The target was the Restriction system protein Mrr-like N-terminal domain-containing protein from Pandoraea apista.

Target sequence, possibly a single domain: MSYAELDAAILKSVSGGYVTYSYLISKHGRLADSLAKPDYVGERNGWRLIDRRLQALRKRGEITFSRKEGWTIAASQAAEERKS

Starting nanobody, numbered sequentially rather than by an antibody scheme: QVQLVESGGGLVQAGGSLRLSCAASGRTSSIDLMGWFRQAQGKEREFVATIFMFGNITYYTNSVKGRFTISRDDATNTVYLQMNSLKPEDTAIYYCAAKYIRERLDLYDPDFYDYWGQGTQVTVSS

In silico complex, binder last:
Amino acid sequence: MSYAELDAAILKSVSGGYVTYSYLISKHGRLADSLAKPDYVGERNGWRLIDRRLQALRKRGEITFSRKEGWTIAASQAAEERKS
Amino acid sequence: QVQLVESGGGLVQAGGSLRLSCAASGRTSSIDLMGWFRQAQGKEREFVATIFMFGNITYYTNSVKGRFTISRDDATNTVYLQMNSLKPEDTAIYYCAAKYIRERLDLYDPDFYDYWGQGTQVTVSS
């Protein structure tokens, strides 16, 4: 199963500035629910999938986190976008 | 620093309703979500419901879906838990919890939350 659509949606959301989990859940929760595997009691936890994708994107250097303001594009990624 | 103050608990007969309130004060602008947990005697604190501050998206534990509704007043930083069709199994101390903007998210884990109220007792008699 590919998470490419969710990752692209997350990256688009964070490219305009800092966003929080509240914002990302509001924008992408339904998509994430549809992609999430059911847990032990059958619930599709899109919020958990979004968390996992954020950690993966951060580990790849595509996004970064600020304790004050939330998630955004990593500095090197933002510089490349400005050149476009 | 945030202070959370719960109110609205009490004794109610099975099938009845209660409305809990949690007023947040202090540095509330960095709160990303608020929720309710409960702890029955002899059990661990368990997730009940949460609401995200942007868009008011909500999540519930299965045993309360359709009976409980979490909501908030955007102007006052107050979160409510409307509890309908109460059962004796809902008897517990109910705790309000809040989470700052963080890089991790685990709604079900009490250790995930940054601030807690003192709790309010809800007792549902048969």

Every structure and binding effect described here was predicted by computer, not measured.

Note on Asp106Val: predicted binding went down sharply. Asp106, in the binder's CDR3, had formed a salt bridge with target Arg48. Valine has no charge to offer that arginine, which probably explains why no reliable complex emerged.

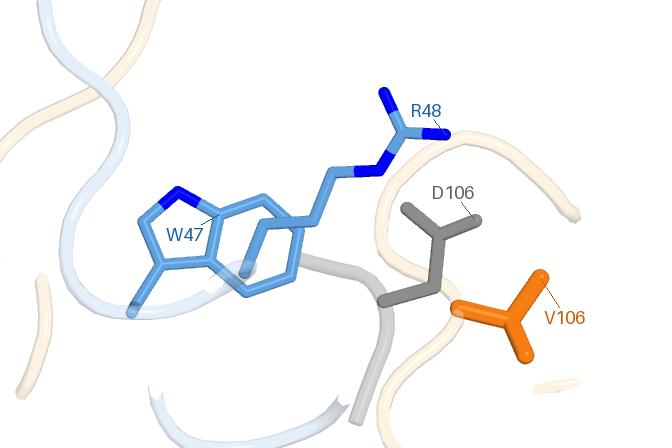
Asp106Val near target Trp47 and Arg48, with the old side chain gray, the new one orange and target residues blue. These views use one predicted model apiece and draw its polar contacts as dashes; some don't hold up in repeat predictions, and the text doesn't count them.

Tyr59Asn left the nanobody a weaker predicted binder. The CDR2 tyrosine had rested against target Ile25 and Trp47, whereas asparagine only grazed Trp47. Binder Arg104 also lost contact with target Gln55. A short amide seemed a poor substitute for a ring on this nonpolar patch.

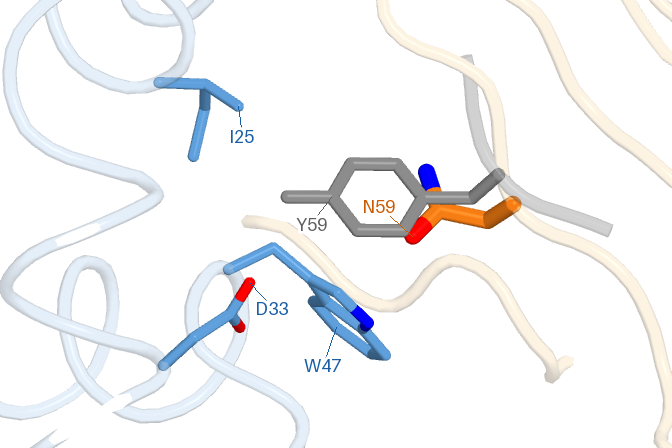
Tyr59Asn with target Ile25, Asp33 and Trp47.

In terms of modelled binding, Ile57Leu was a step backward from the working design, still the starting sequence. Isoleucine in CDR2 had touched target Ile25 and Ser26, but leucine kept only Ile25. Binder Tyr59 gained a hydrogen bond to target Asp33, and binder Asn62 shifted from target Glu43 to Val41, evidently without compensating. Where the side chain branched appeared to matter.

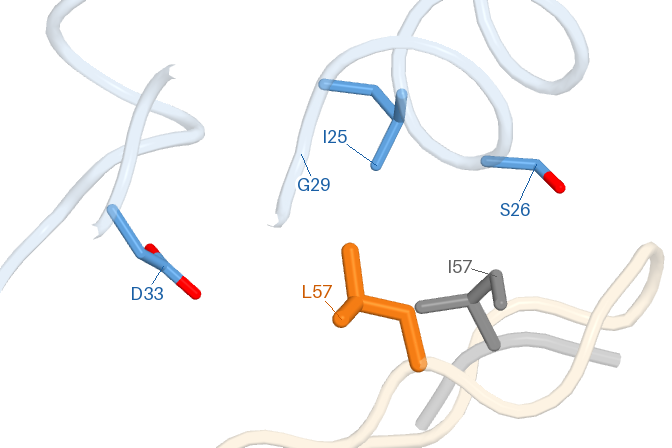
Ile57Leu with target Ile25, Ser26, Gly29 and Asp33.

The predicted effect of Leu107Tyr on binding, judged against the working design, was a large reduction. The CDR3 leucine had lain against target Trp47, and with tyrosine there was no trustworthy docking. The longer, rigid ring may not have fitted beside the tryptophan.

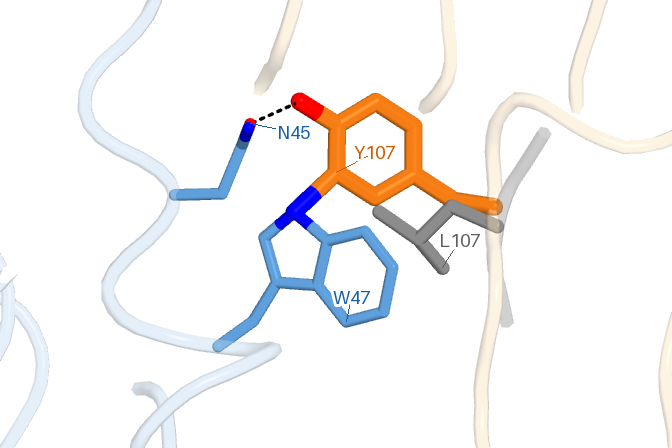
Leu107Tyr beside target Asn45 and Trp47.

With Phe52Tyr, computed binding fell steeply. Phe52 in CDR2 had packed against Ser22 and Ile25 on a target helix. Adding just a hydroxyl left the binding mode uncertain, suggesting a snug site with little tolerance for a polar group.

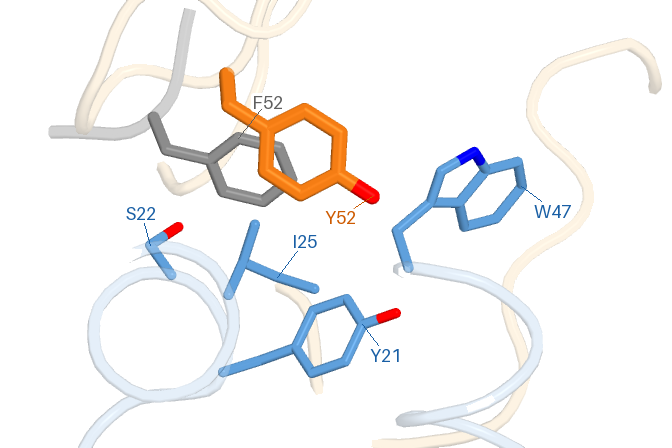
Phe52Tyr among target Tyr21, Ser22, Ile25 and Trp47.

Tyr59Asp made for a much weaker binder in the prediction, with no dependable placement on the target. Like asparagine, aspartate removed the ring that had covered target Ile25 and Trp47. It also brought negative charge near target Asp33, which may be why it fared worse still.

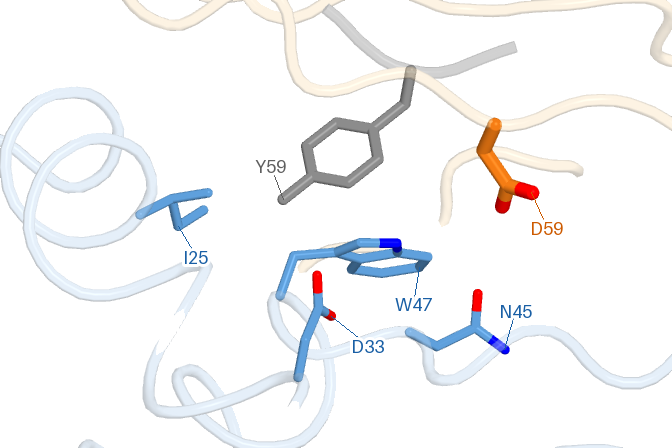
Tyr59Asp with target Ile25, Asp33, Asn45 and Trp47.

For expected binding, Leu105Phe was a long step back from the working design. This CDR3 leucine had nestled among target Tyr21, Trp47 and Asp51, with its backbone hydrogen bonded to Asp51. Phenylalanine gave no convincing complex, perhaps because its bulk pushed the loop away from that bond.

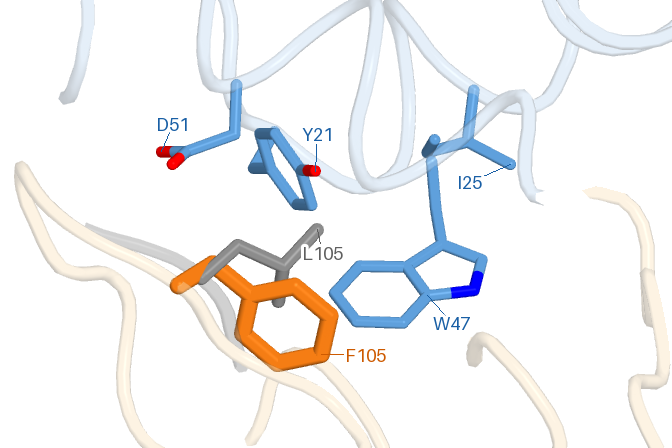
Leu105Phe among target Tyr21, Ile25, Trp47 and Asp51.

The computed effect of Asp106Trp was a severe reduction in binding. The salt bridge to target Arg48 was again removed, and the docking became unreliable. Tryptophan can stack on arginine, but that apparently could not stand in for a carboxylate here.

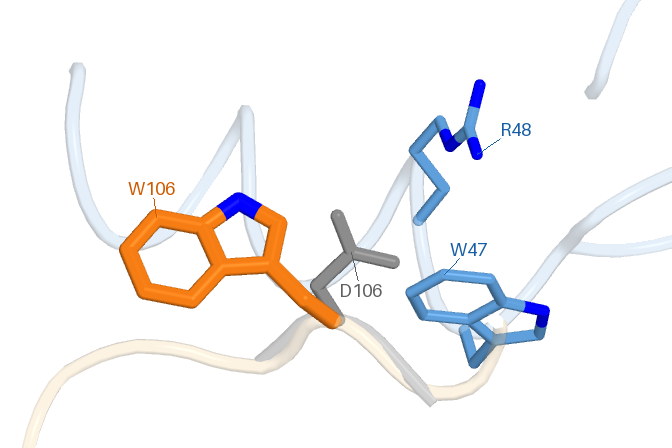
Asp106Trp near target Trp47 and Arg48.

Note on Leu107Pro: modelled binding dropped heavily, and the complex could not be placed with confidence. Proline is shorter than leucine and constrains the backbone, so it may have both given up the contact with target Trp47 and bent CDR3.

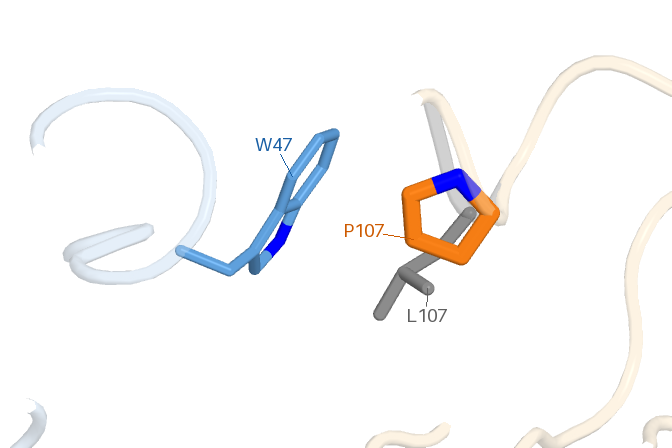
Leu107Pro beside target Trp47.

Leu107Phe left the nanobody a far weaker predicted binder, again without a settled binding mode. Since phenylalanine lacks tyrosine's hydroxyl, that group alone could not explain the earlier loss. Target Trp47 seemed to suit leucine's size and shape better than an aromatic ring.

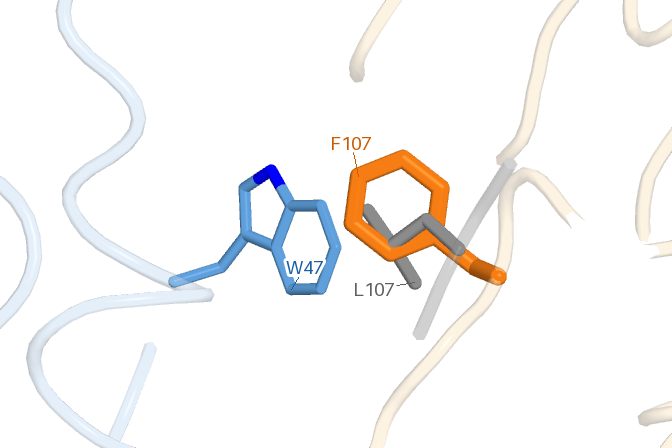
Leu107Phe beside target Trp47.

In terms of predicted binding, Leu105Asn was an improvement, and it became the working design. Asparagine gave up leucine's packing against target Trp47 and Asp51, but kept the Tyr21 contact and the backbone bond to Asp51 while adding a second hydrogen bond to that aspartate. Binder Asn62 also picked up target Val41. An amide of roughly leucine's size was plausibly a better neighbor for the acidic group.

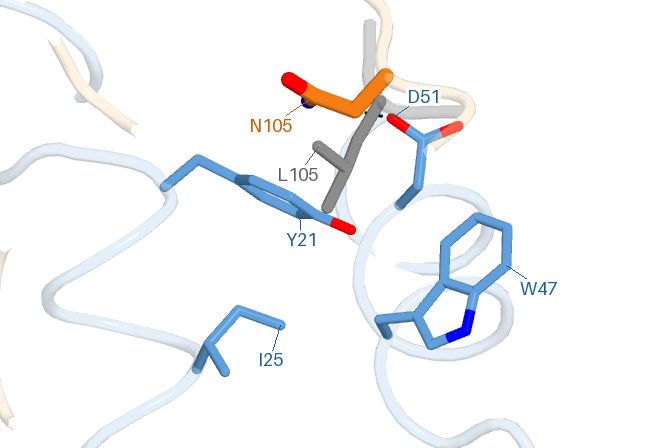
Leu105Asn among target Tyr21, Ile25, Trp47 and Asp51.

Judged against this new working design, the modelled effect of Ile101Ser on binding was neutral, and the change was not kept. Isoleucine in CDR3 had packed against target Thr20 and Phe65, while serine merely brushed those two and Tyr21. Binder Phe54 gained a backbone hydrogen bond to target Ser22. Either the lost packing mattered little or the new bond offset it.

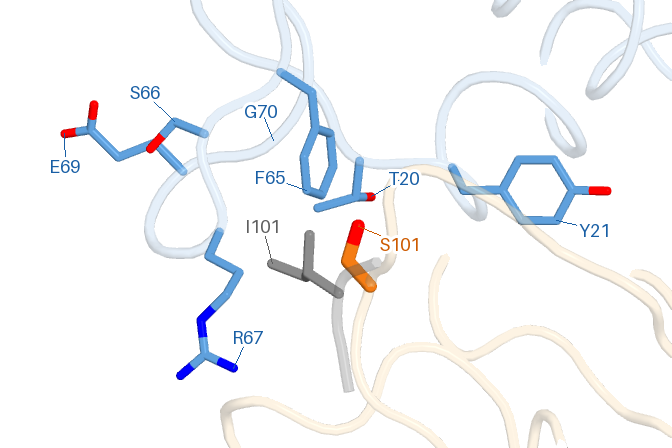
Ile101Ser with nearby target residues including Thr20, Tyr21 and Phe65.

With Tyr100Asp, predicted binding went up, and the change joined Leu105Asn in the working design. Neither residue at this CDR3 position made a lasting target contact. The backbone bond from binder Phe54 to target Ser22 appeared, but it had also appeared in the neutral Ile101Ser variant, so the contacts did not explain the gain. One possibility was a longer-range attraction to target Arg67, which lay close to the like-charged binder Arg102.

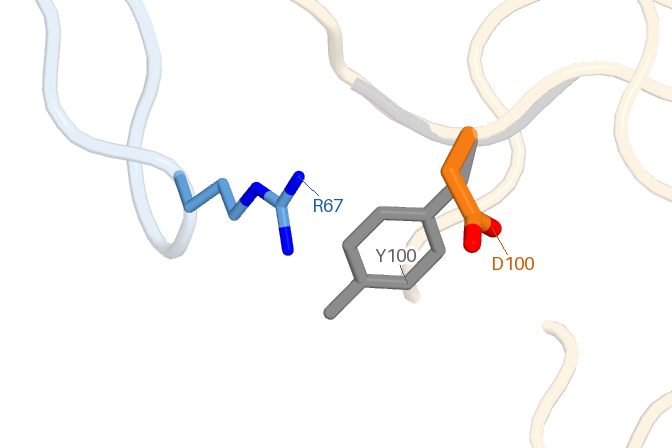
Tyr100Asp with target Arg67.

Tyr108Thr left the nanobody about as good a predicted binder as that double mutant, and was not carried forward. The CDR3 tyrosine had hydrogen bonded to target Asn45 and packed against both Asn45 and Trp47. Threonine retained only the Trp47 contact, while binder Asp32 gained a hydrogen bond to the backbone of target Tyr21. The link to Asn45 therefore looked dispensable.

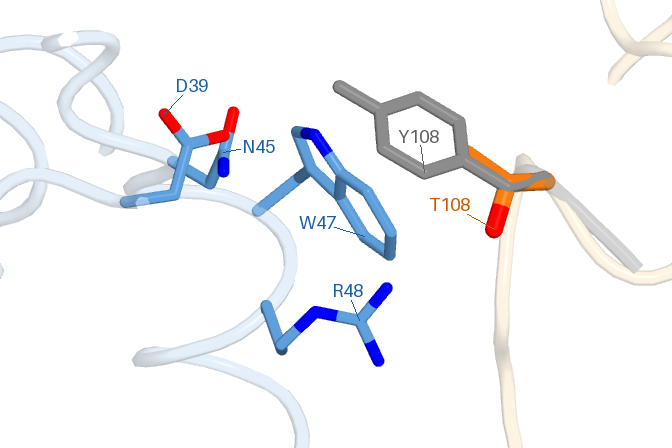
Tyr108Thr with target Asp39, Asn45, Trp47 and Arg48.

For computed binding, Phe52Gln was a major step backward, yielding no credible complex. In the working design, the phenylalanine ring had contacted target Tyr21, Ser22 and Ile25. Glutamine, like tyrosine earlier, introduced a polar group, so the site probably needed a wholly nonpolar face.

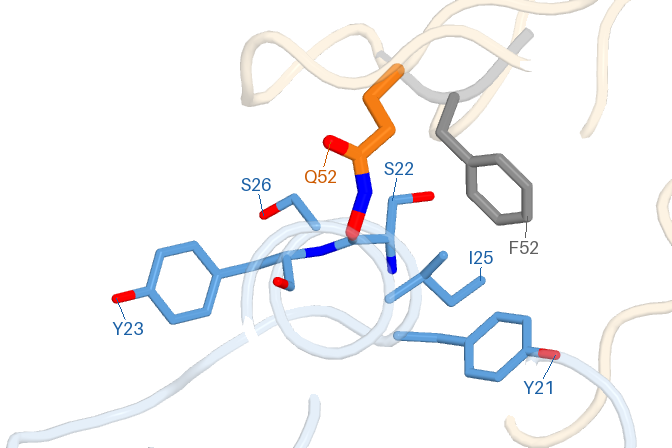
Phe52Gln with target Tyr21, Ser22, Tyr23, Ile25 and Ser26.

The predicted effect of Gly55Val on binding was a large reduction. Glycine in CDR2 had only skimmed target Ser26, and valine packed against it. However, binder Phe54 lost both its backbone bond and its packing with target Ser22, and binder Leu33 lost target Tyr21. The added side chain likely distorted the loop or propped it off the helix, costing more than the new contact was worth.

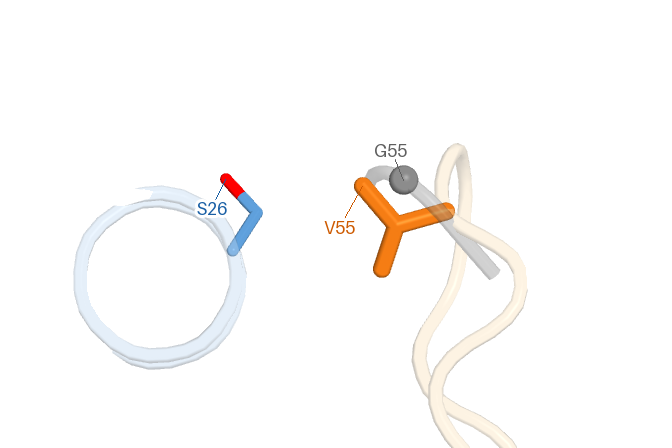
Gly55Val beside target Ser26.

Note on Asp106Pro: expected binding fell a long way, with no reliable docking. Proline restricts the backbone, but valine and tryptophan had fared badly too, so the simplest inference was their shared loss of the salt bridge to target Arg48.

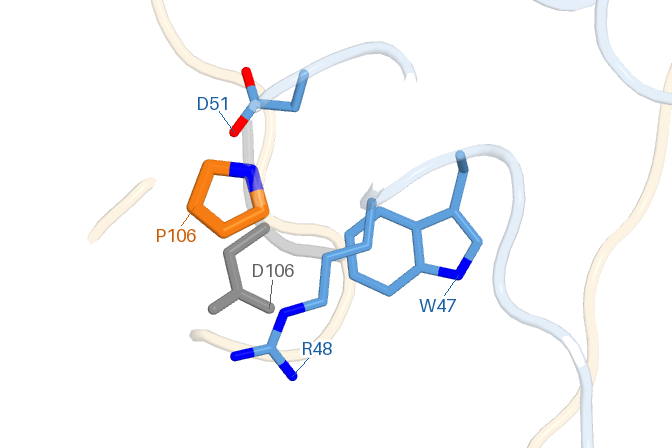
Asp106Pro near target Trp47, Arg48 and Asp51.

Asn105Pro produced a much weaker binder in the model, and the complex was left uncertain. Asparagine had held target Asp51 through both its side chain and its backbone. Proline has neither a side-chain donor nor a backbone NH, so it presumably forfeited both bonds.

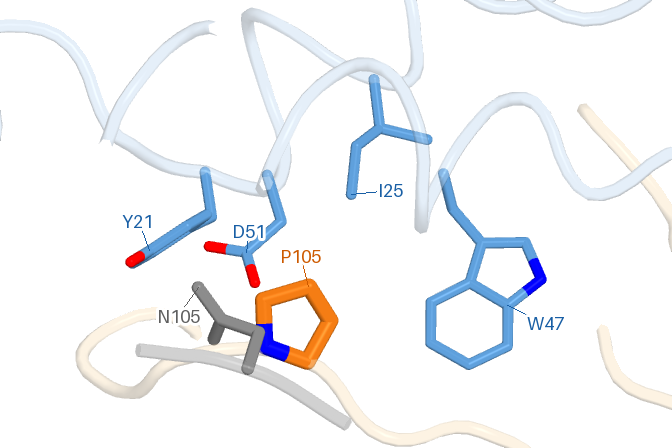
Asn105Pro among target Tyr21, Ile25, Trp47 and Asp51.

In terms of predicted binding, Met53Phe was neither a gain nor a loss, and the working design kept methionine. Both residues at this CDR2 position made only glancing contact with target Ser22, so the side chain probably contributed little.

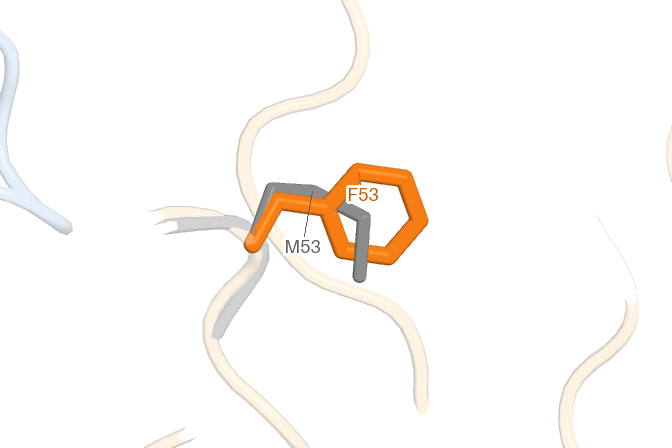
Met53Phe, with no target residue close enough to be drawn.

The best design overall was Tyr100Asp/Leu105Asn, predicted to bind far better than the starting nanobody and with a confidently modelled interface.

Final sequence: QVQLVESGGGLVQAGGSLRLSCAASGRTSSIDLMGWFRQAQGKEREFVATIFMFGNITYYTNSVKGRFTISRDDATNTVYLQMNSLKPEDTAIYYCAAKDIRERNDLYDPDFYDYWGQGTQVTVSS

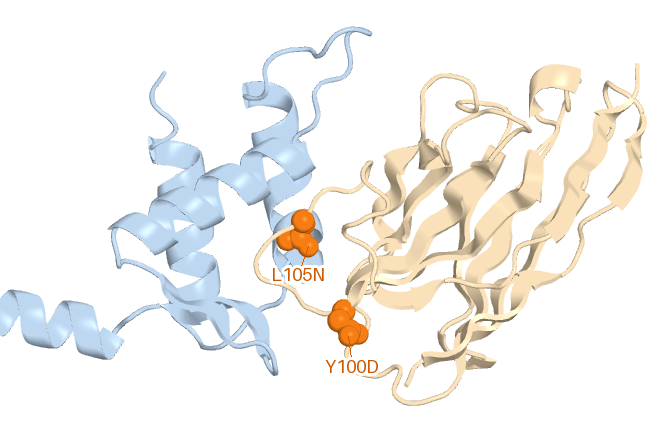
The final complex, with the target pale blue, the binder pale orange and the side chains changed from the start as orange spheres.

For this target, the predictions favored a closely fitted CDR3 stretch: a compact hydrogen-bond donor, Asn105, against target Asp51, an acidic Asp106 against target Arg48, and an aliphatic Leu107 against target Trp47. Aspartate was also preferred to tyrosine at binder position 100, despite making no steady contact. In CDR2, they favored nonpolar Phe52 and beta-branched Ile57 along the target helix carrying Ser22, Ile25 and Ser26, the ring of Tyr59 against target Trp47, and glycine at 55. Binder Asp32, Phe54, Lys65 and Glu103 also contacted the target but were never varied, while positions 53, 101 and 108 each tolerated the one change tried.

The predictions disfavored proline or the aromatic residues tried at binder positions 105 to 107, loss of the charge at 106, polar groups at 52, short polar residues at 59, leucine at 57 and added bulk at 55.